# A nanobody against a Weeksellaceae aminoglycoside 6-adenylyltransferase

Target, aminoglycoside 6-adenylyltransferase from Weeksellaceae (possibly a single domain): MTQLQMINKTKSIAQQDENVSAVFMYGSFTKSEGDKYSDIEFYIFLKNKENFSSEKWVNQIHPVALYFTNEYGSEVAIFENMVRGEYHF

Starting nanobody, numbered sequentially along the chain: QVQLQESGGGLVQPGGSLRLSCAASGRTLSNYRASWFRQAPGKEREFVAVAVFRRGRTFYADSVQGRFTVSRDDAKNTVYLQMNSLKPEDTAVYYCAIKIYDGRYSDLDYWGQGTQVTVSS

The structures here are computed, and each binding outcome is a prediction drawn from them, not a measurement.

## CDR2 and the target's strands

Carrying p.Arg57Phe + p.Phe59Leu, the binder is predicted to bind far worse than the reference, which is the starting design. In the binder's CDR2, Arg57 lies against target Tyr26 and Tyr43 and forms a salt bridge with target Glu41, while Phe59 rests on target Phe24 and Tyr43. The mutant gives up a charge and reshapes both side chains over this aromatic patch. It has no reliable pose, and either substitution could be responsible.

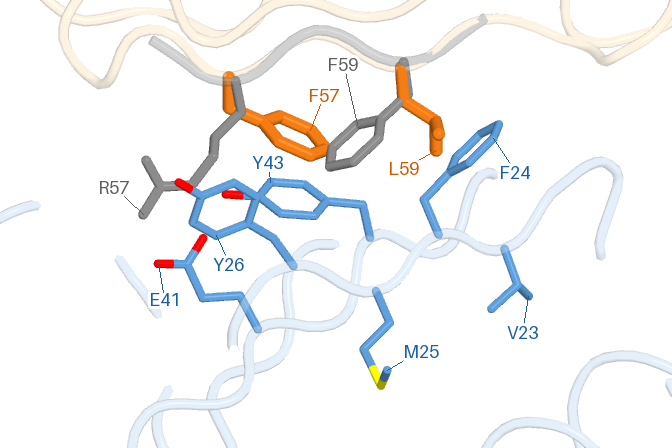
p.Arg57Phe + p.Phe59Leu overlaid on the reference pose, with old side chains in gray, new ones in orange and target residues, including Phe24, Tyr26, Glu41 and Tyr43, in blue. Throughout, dashed lines are the polar contacts of just the one model drawn; the discussion ignores those that don't recur across predictions.

Predicted affinity for the p.Ser35Gln + p.Asp109Glu mutant drops steeply. Binder Ser35, in CDR1, only grazes target Phe45, and Asp109, in CDR3, pairs with target Lys49. Glutamate preserves that charge, so I suspect the larger glutamine, though the model is too uncertain to show a clash.

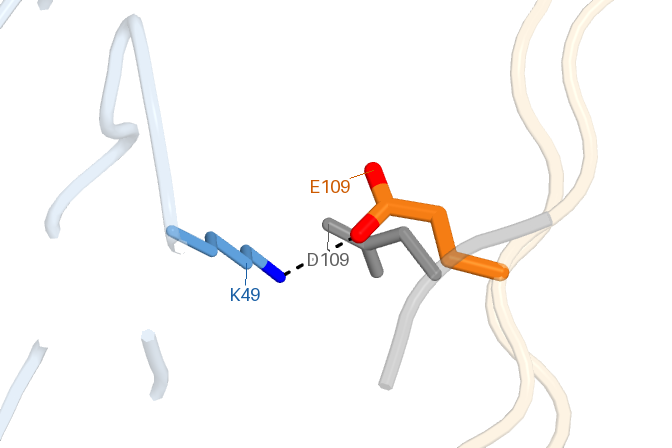
p.Asp109Glu beside target Lys49.

The p.Arg55Ser + p.Arg57Ile pair greatly reduces predicted affinity for the target. Binder Arg55 makes salt bridges with target Glu41 and Glu86 and a hydrogen bond with target Ser74. Replacing both arginines removes the positive charges facing those glutamates, which may be part of why no convincing complex emerges.

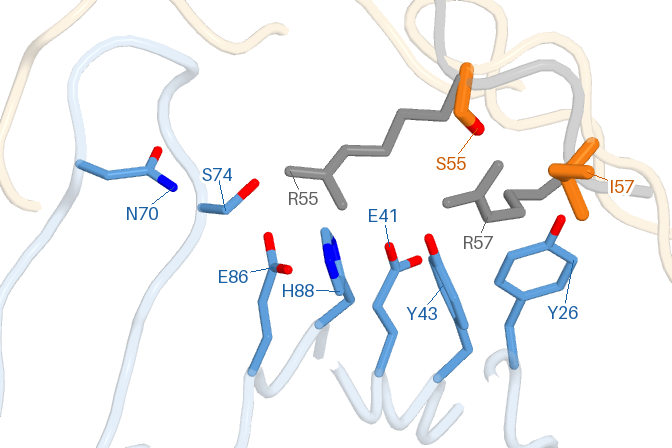
p.Arg55Ser + p.Arg57Ile superimposed on the reference pose, near target Tyr26, Glu41, Ser74 and Glu86.

## The surroundings of target His88 and Phe45

For binding to the target, p.Tyr101Ser + p.Ser106Gly is predicted to be roughly neutral, and the reference stands. In CDR3, binder Tyr101 leans on target Gly73 and His88 and hydrogen-bonds to the histidine. Serine loses His88 but still touches Gly73 and adds a hydrogen bond to its backbone, perhaps in compensation. Binder position 106 goes from brushing target Glu75 to having no consistent partner.

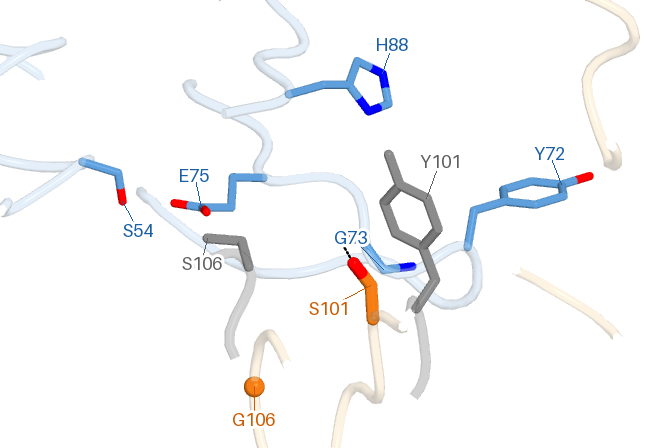
p.Tyr101Ser + p.Ser106Gly with target Gly73, Glu75 and His88.

With p.Arg33Lys + p.Arg57Lys, the modelled complex weakens sharply. Binder Arg33, in CDR1, lies on target Phe45 and hydrogen-bonds to the backbone of target Phe89, despite sitting near the positive target Lys49. Both lysines keep the charge, yet no dependable pose results. Arginine's reach or flat guanidinium group may matter at one site or both.

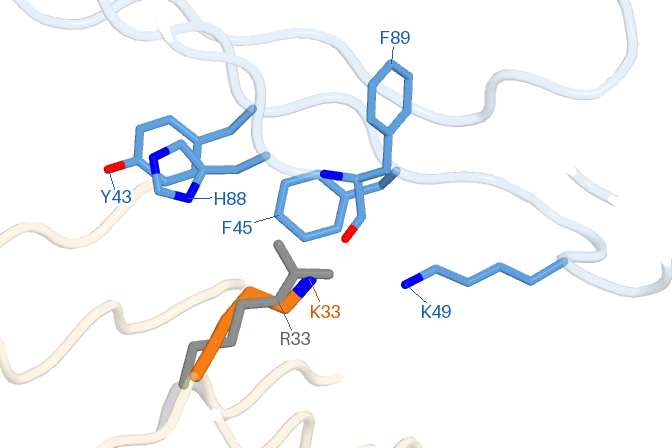
p.Arg33Lys placed on the reference pose, near target Phe45, Lys49 and Phe89.

Carrying p.Val50Tyr + p.Ser106Gln, the binder is expected to bind much worse than the reference. Binder Val50, in CDR2, already sits against target Phe45, whereas Ser106 is peripheral. A tyrosine ring may not fit in the valine's space, but the placement is uncertain and the glutamine cannot be excluded.

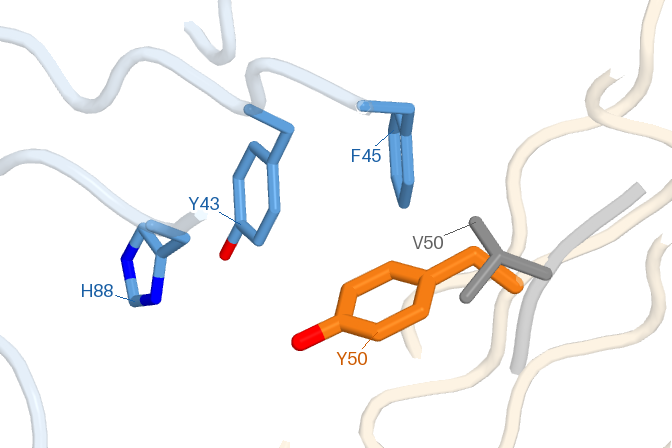
p.Val50Tyr among target Tyr43, Phe45 and His88.

Computed affinity for p.Asn31Asp + p.Arg33Thr falls a long way, and the binder finds no well-defined position. Binder Asn31, in CDR1, hydrogen-bonds to the backbone of target Tyr72. Aspartate lacks its side-chain donor, and threonine is probably too short to reach target Phe89 as Arg33 does, so both backbone contacts are at risk.

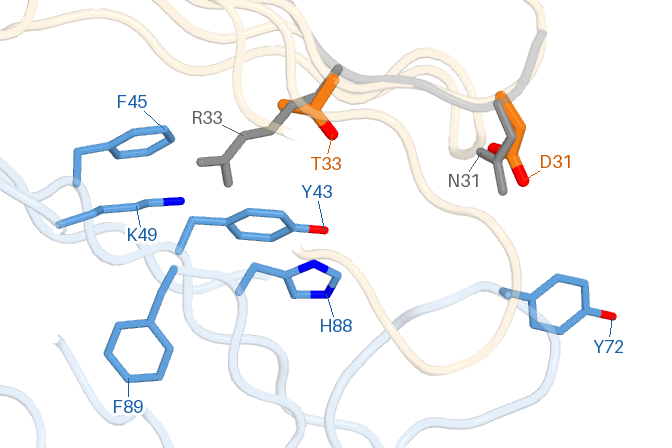
p.Asn31Asp + p.Arg33Thr overlaid on the reference pose, with target Phe45, Tyr72 and Phe89.

The p.Ser35Leu + p.Ser106Asn combination strongly lowers predicted affinity. Neither binder serine makes much contact, so their lost interactions explain little, and the mutant's pose is unreliable. Again a larger residue at position 35 accompanies a large loss, which hints at limited room beside target Phe45.

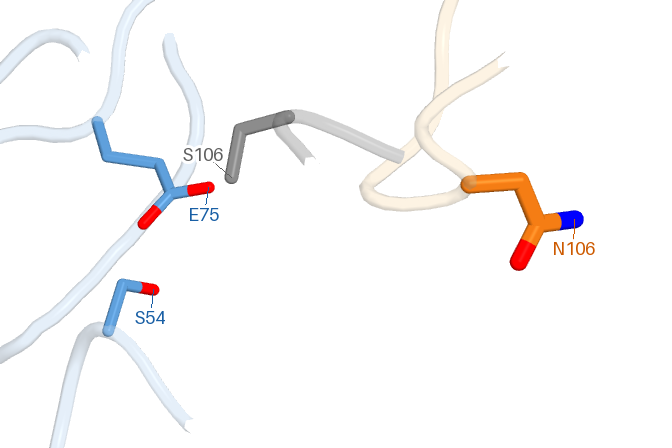
p.Ser106Asn on the reference pose, near target Ser54 and Glu75.

For binding, p.Phe59Pro + p.Ser106Ala is predicted to be highly detrimental, with no credible docking. Alanine is a mild change at a marginal site. Proline is the likelier cause, since it takes the binder's ring away from target Phe24 and Tyr43 and also constrains the backbone.

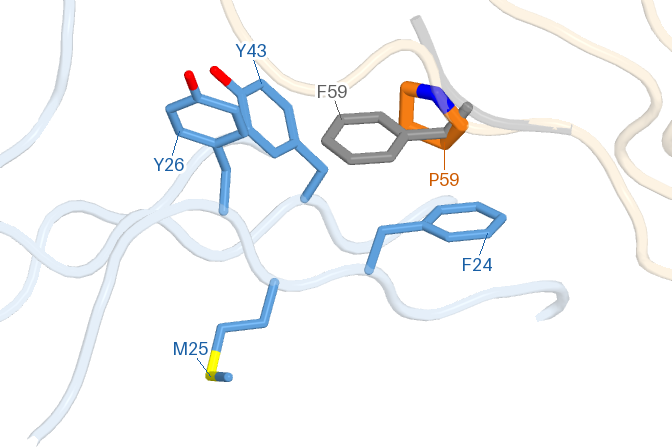
p.Phe59Pro superimposed on the reference pose, facing target Phe24 and Tyr43.

## The patch around target Tyr26 and Glu41

Owing to p.Arg57Ile + p.Ser106Asp, the predicted complex weakens. Isoleucine cannot reproduce the salt bridge from binder Arg57 to target Glu41, and aspartate brings a negative charge near target Glu75. Without a trustworthy pose, I cannot tell whether charge or shape is at fault.

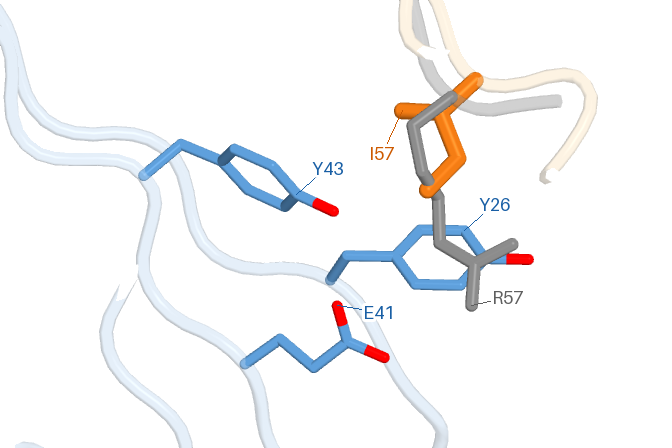
p.Arg57Ile with target Tyr26, Glu41 and Tyr43.

Carrying p.Arg57Leu + p.Asp109Glu, the binder is predicted to bind better, and this mutant becomes the reference. Binder Leu57 keeps the contact with target Tyr26, and Glu109 keeps the salt bridge with target Lys49. The bridge from position 57 to target Glu41 disappears, as does the one from binder Arg55 to target Glu86, so neither is indispensable.

The contacts alone do not explain the gain. Leucine may suit the tyrosine ring while Arg55 continues to satisfy Glu41, but the credit belongs to the pair. Seeing Glu109 tolerated also strengthens the case against p.Ser35Gln in the earlier mutant.

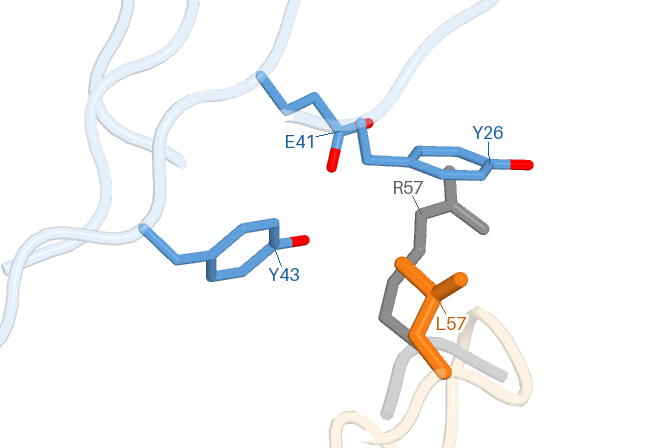
p.Arg57Leu with target Tyr26, Glu41 and Tyr43.

Predicted affinity goes up with p.Arg55Lys + p.Gly103Ser, and both substitutions pass into the reference. Binder Arg55 touches target Tyr26 and pairs with target Glu41, whereas lysine lies along Glu41 and bridges to both it and target Glu86. In CDR3, Gly103 only skims target Asn70, Glu71 and Gly73, while serine settles against Glu71. Binder Asn31 also regains its hydrogen bond to the backbone of target Tyr72, absent from the preceding model. Better charge pairing and a closer CDR3 fit are both plausible contributors.

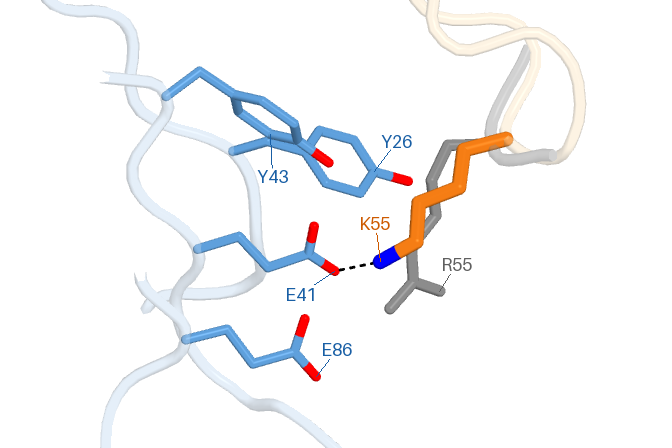
p.Arg55Lys among target Tyr26, Glu41, Tyr43 and Glu86.

## Binder position 35 and target Phe45

The p.Ser35Leu + p.Asp102Gly pair severely reduces computed affinity. Binder Leu35 does make contact with target Phe45, but binder Arg33 loses its own contact with that ring, as though displaced. In CDR3, position 102 touches the target only lightly before and after, yet neighbouring Ser103 comes away from target Glu71, possibly because glycine loosens the loop. The new hydrophobic contact evidently does not offset the other changes.

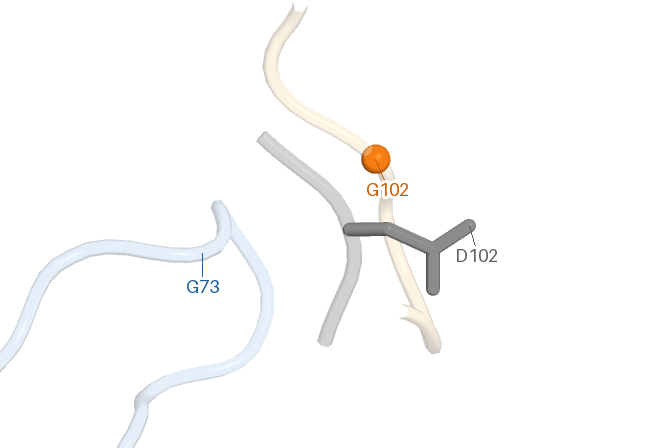
p.Asp102Gly near target Gly73.

For binding to the target, p.Arg33Gly + p.Ser35Pro is expected to be very damaging. Glycine removes the binder side chain that reaches target Phe45 and the Phe89 backbone, and proline may distort the binder's strand just after it. The model offers no stable placement from which to separate the two effects.

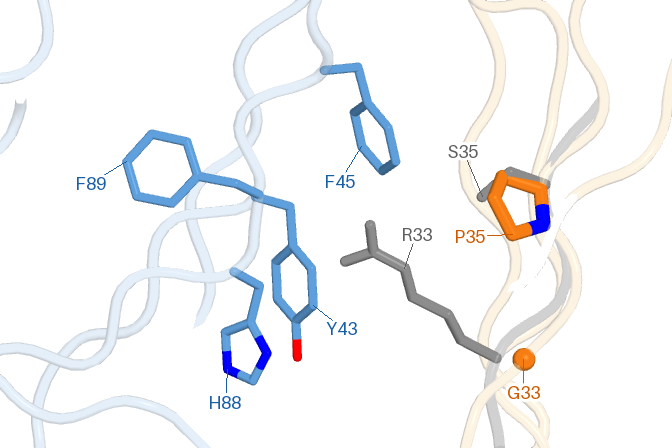
p.Arg33Gly + p.Ser35Pro overlaid on the reference pose, near target Phe45, His88 and Phe89.

With p.Ser35His + p.Phe59Ile, the modelled complex weakens greatly and its pose becomes uncertain. Histidine adds bulk beside target Phe45, and isoleucine replaces the binder's flat ring against target Phe24 and Tyr43. Both positions have figured in large predicted losses before, so either is suspect.

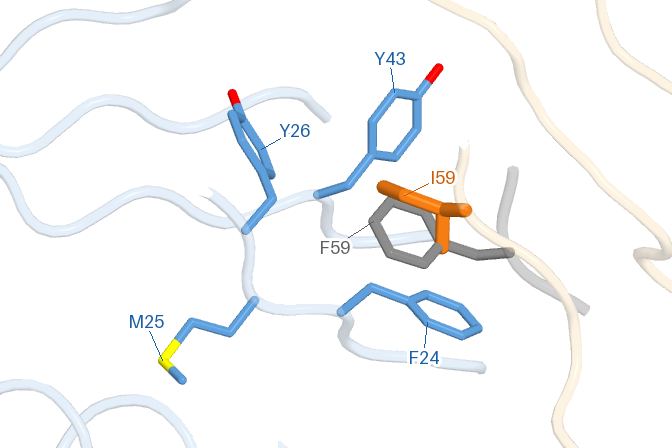
p.Phe59Ile facing target Phe24, Tyr26 and Tyr43.

## CDR2 and CDR3, from target Tyr43 to Lys49

Carrying p.Leu57Arg + p.Glu109Asp, which restores two starting residues, the binder is predicted to bind far worse than the reference. Binder Leu57 touches target Tyr26 and Tyr43 in the reference. Arginine keeps Tyr26, loses Tyr43 and recovers the salt bridge with target Glu41. Binder Asp109 still pairs with target Lys49, and binder Arg54 gains contact with target Tyr72. Those contacts give little warning of such a loss, but the result confirms the predicted preference for the Leu57 and Glu109 pair.

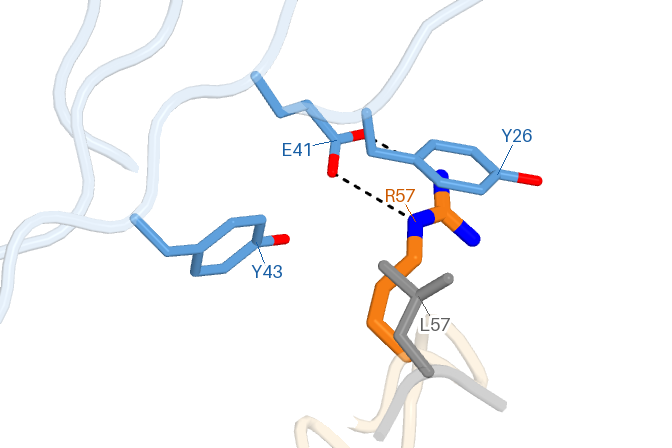
p.Leu57Arg with target Tyr26, Glu41 and Tyr43.

Predicted affinity for p.Leu57Ile + p.Glu109Asp drops heavily, and no reliable pose is found. Both substitutions conserve chemical character, but isoleucine branches closer to the backbone and aspartate is shorter. Every mutant with Ile57 has lost predicted affinity, suggesting that target Tyr26 calls for a particular shape as well as hydrophobicity. The aspartate may contribute too.

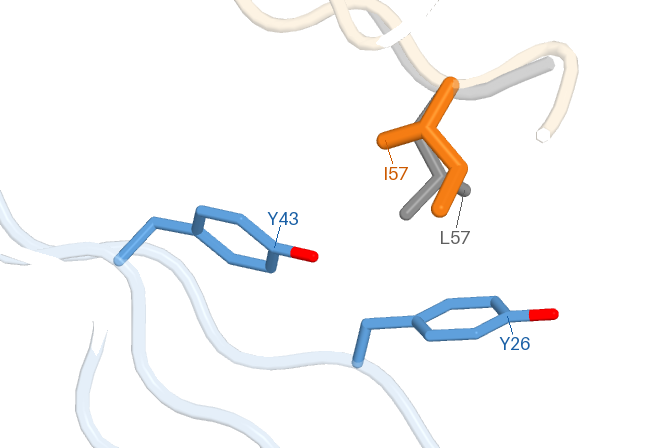
p.Leu57Ile placed on the reference pose, beside target Tyr26 and Tyr43.

The p.Val52Ile + p.Glu109Tyr pair enhances predicted affinity, giving a new reference. In CDR2, binder Ile52 keeps valine's contact with target Tyr43 and offers it one more carbon. Binder Tyr109 gives up the salt bridge and instead lies against target Lys49, whose long side chain can suit an aromatic face. Binder Arg33 is no longer near the like charge of Lys49, though it also leaves target Phe45, and binder Lys99 loses a hydrogen bond to the backbone of target Phe89. Improved packing and reduced repulsion may outweigh these losses, but neither substitution is tested alone.

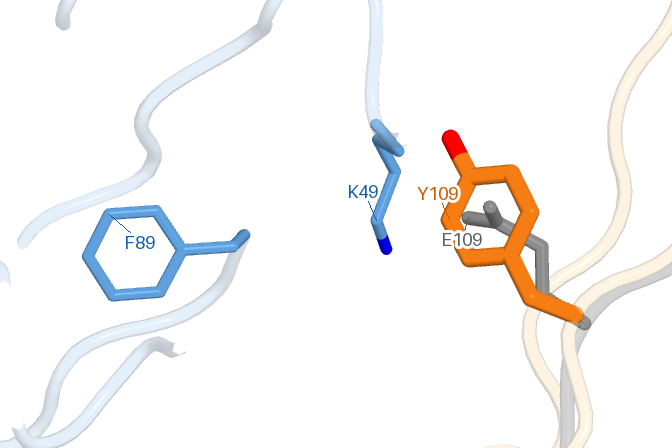
p.Glu109Tyr with target Lys49 and Phe89.

For binding, p.Arg33Ile + p.Lys55Tyr is predicted to be strongly detrimental, and the reference is kept. Isoleucine has no side-chain donor to replace the hydrogen bond from binder Arg33 to target Phe89, and tyrosine cannot reproduce the salt bridge from binder Lys55 to target Glu41. Either loss might explain why the binder has no clear pose.

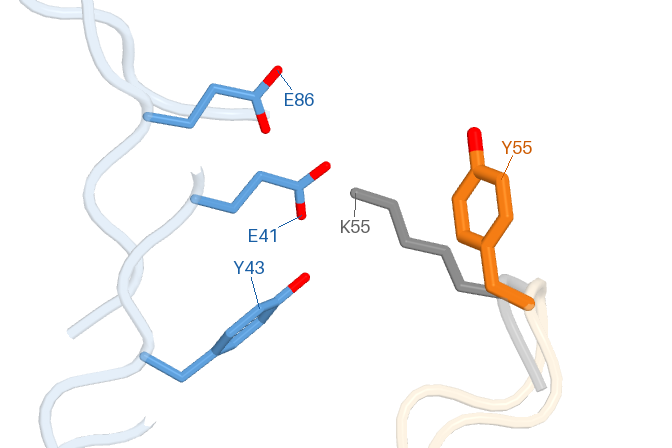
p.Lys55Tyr superimposed on the reference pose, near target Glu41, Tyr43 and Glu86.

## The interface as a whole

The best design carries p.Val52Ile + p.Arg55Lys + p.Arg57Leu + p.Gly103Ser + p.Asp109Tyr relative to the start. It is predicted to bind far better than the starting nanobody, with a confidently modelled interface.

Final sequence: QVQLQESGGGLVQPGGSLRLSCAASGRTLSNYRASWFRQAPGKEREFVAVAIFRKGLTFYADSVQGRFTVSRDDAKNTVYLQMNSLKPEDTAVYYCAIKIYDSRYSDLYYWGQGTQVTVSS

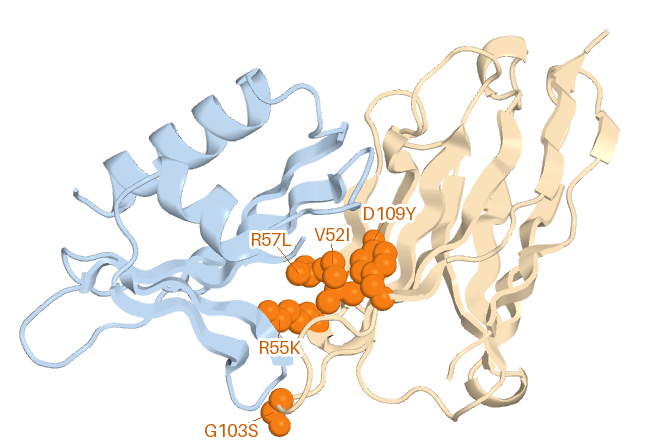
The final complex, with the target in pale blue, the binder in pale orange and side chains that differ from the start as orange spheres.

The predictions favor well-fitted hydrophobic side chains over the target's aromatic strands: binder Val50 on target Phe45, Ile52 on Tyr43, Leu57 on Tyr26 and Phe59 on Phe24. The binder's framework, never varied here, extends this surface. Its Phe37 and Phe47 meet target Phe45, Phe47 also reaches target Ser21, Ala22 and Phe24, and its Glu44 and Arg45 hold target Lys47.

Around that core, the models favor a positive residue at binder position 55, here lysine, facing target Glu41, and binder Arg33 and Asn31 bonded to the backbones of target Phe89 and Tyr72. In CDR3 they favor a small serine at 103 against target Glu71 and a tyrosine at 109 along target Lys49, where a salt bridge is optional. Binder position 101 appears to accept tyrosine or serine beside target Gly73.

The predictions argue against replacing binder Arg33, Ser35 or Phe59, putting a bulky ring at 50, removing the charge at 55, or treating isoleucine as equivalent to leucine at 57. Because every substitution comes with a partner, these preferences are inferences, firmest where the same position gives the same predicted result in several combinations.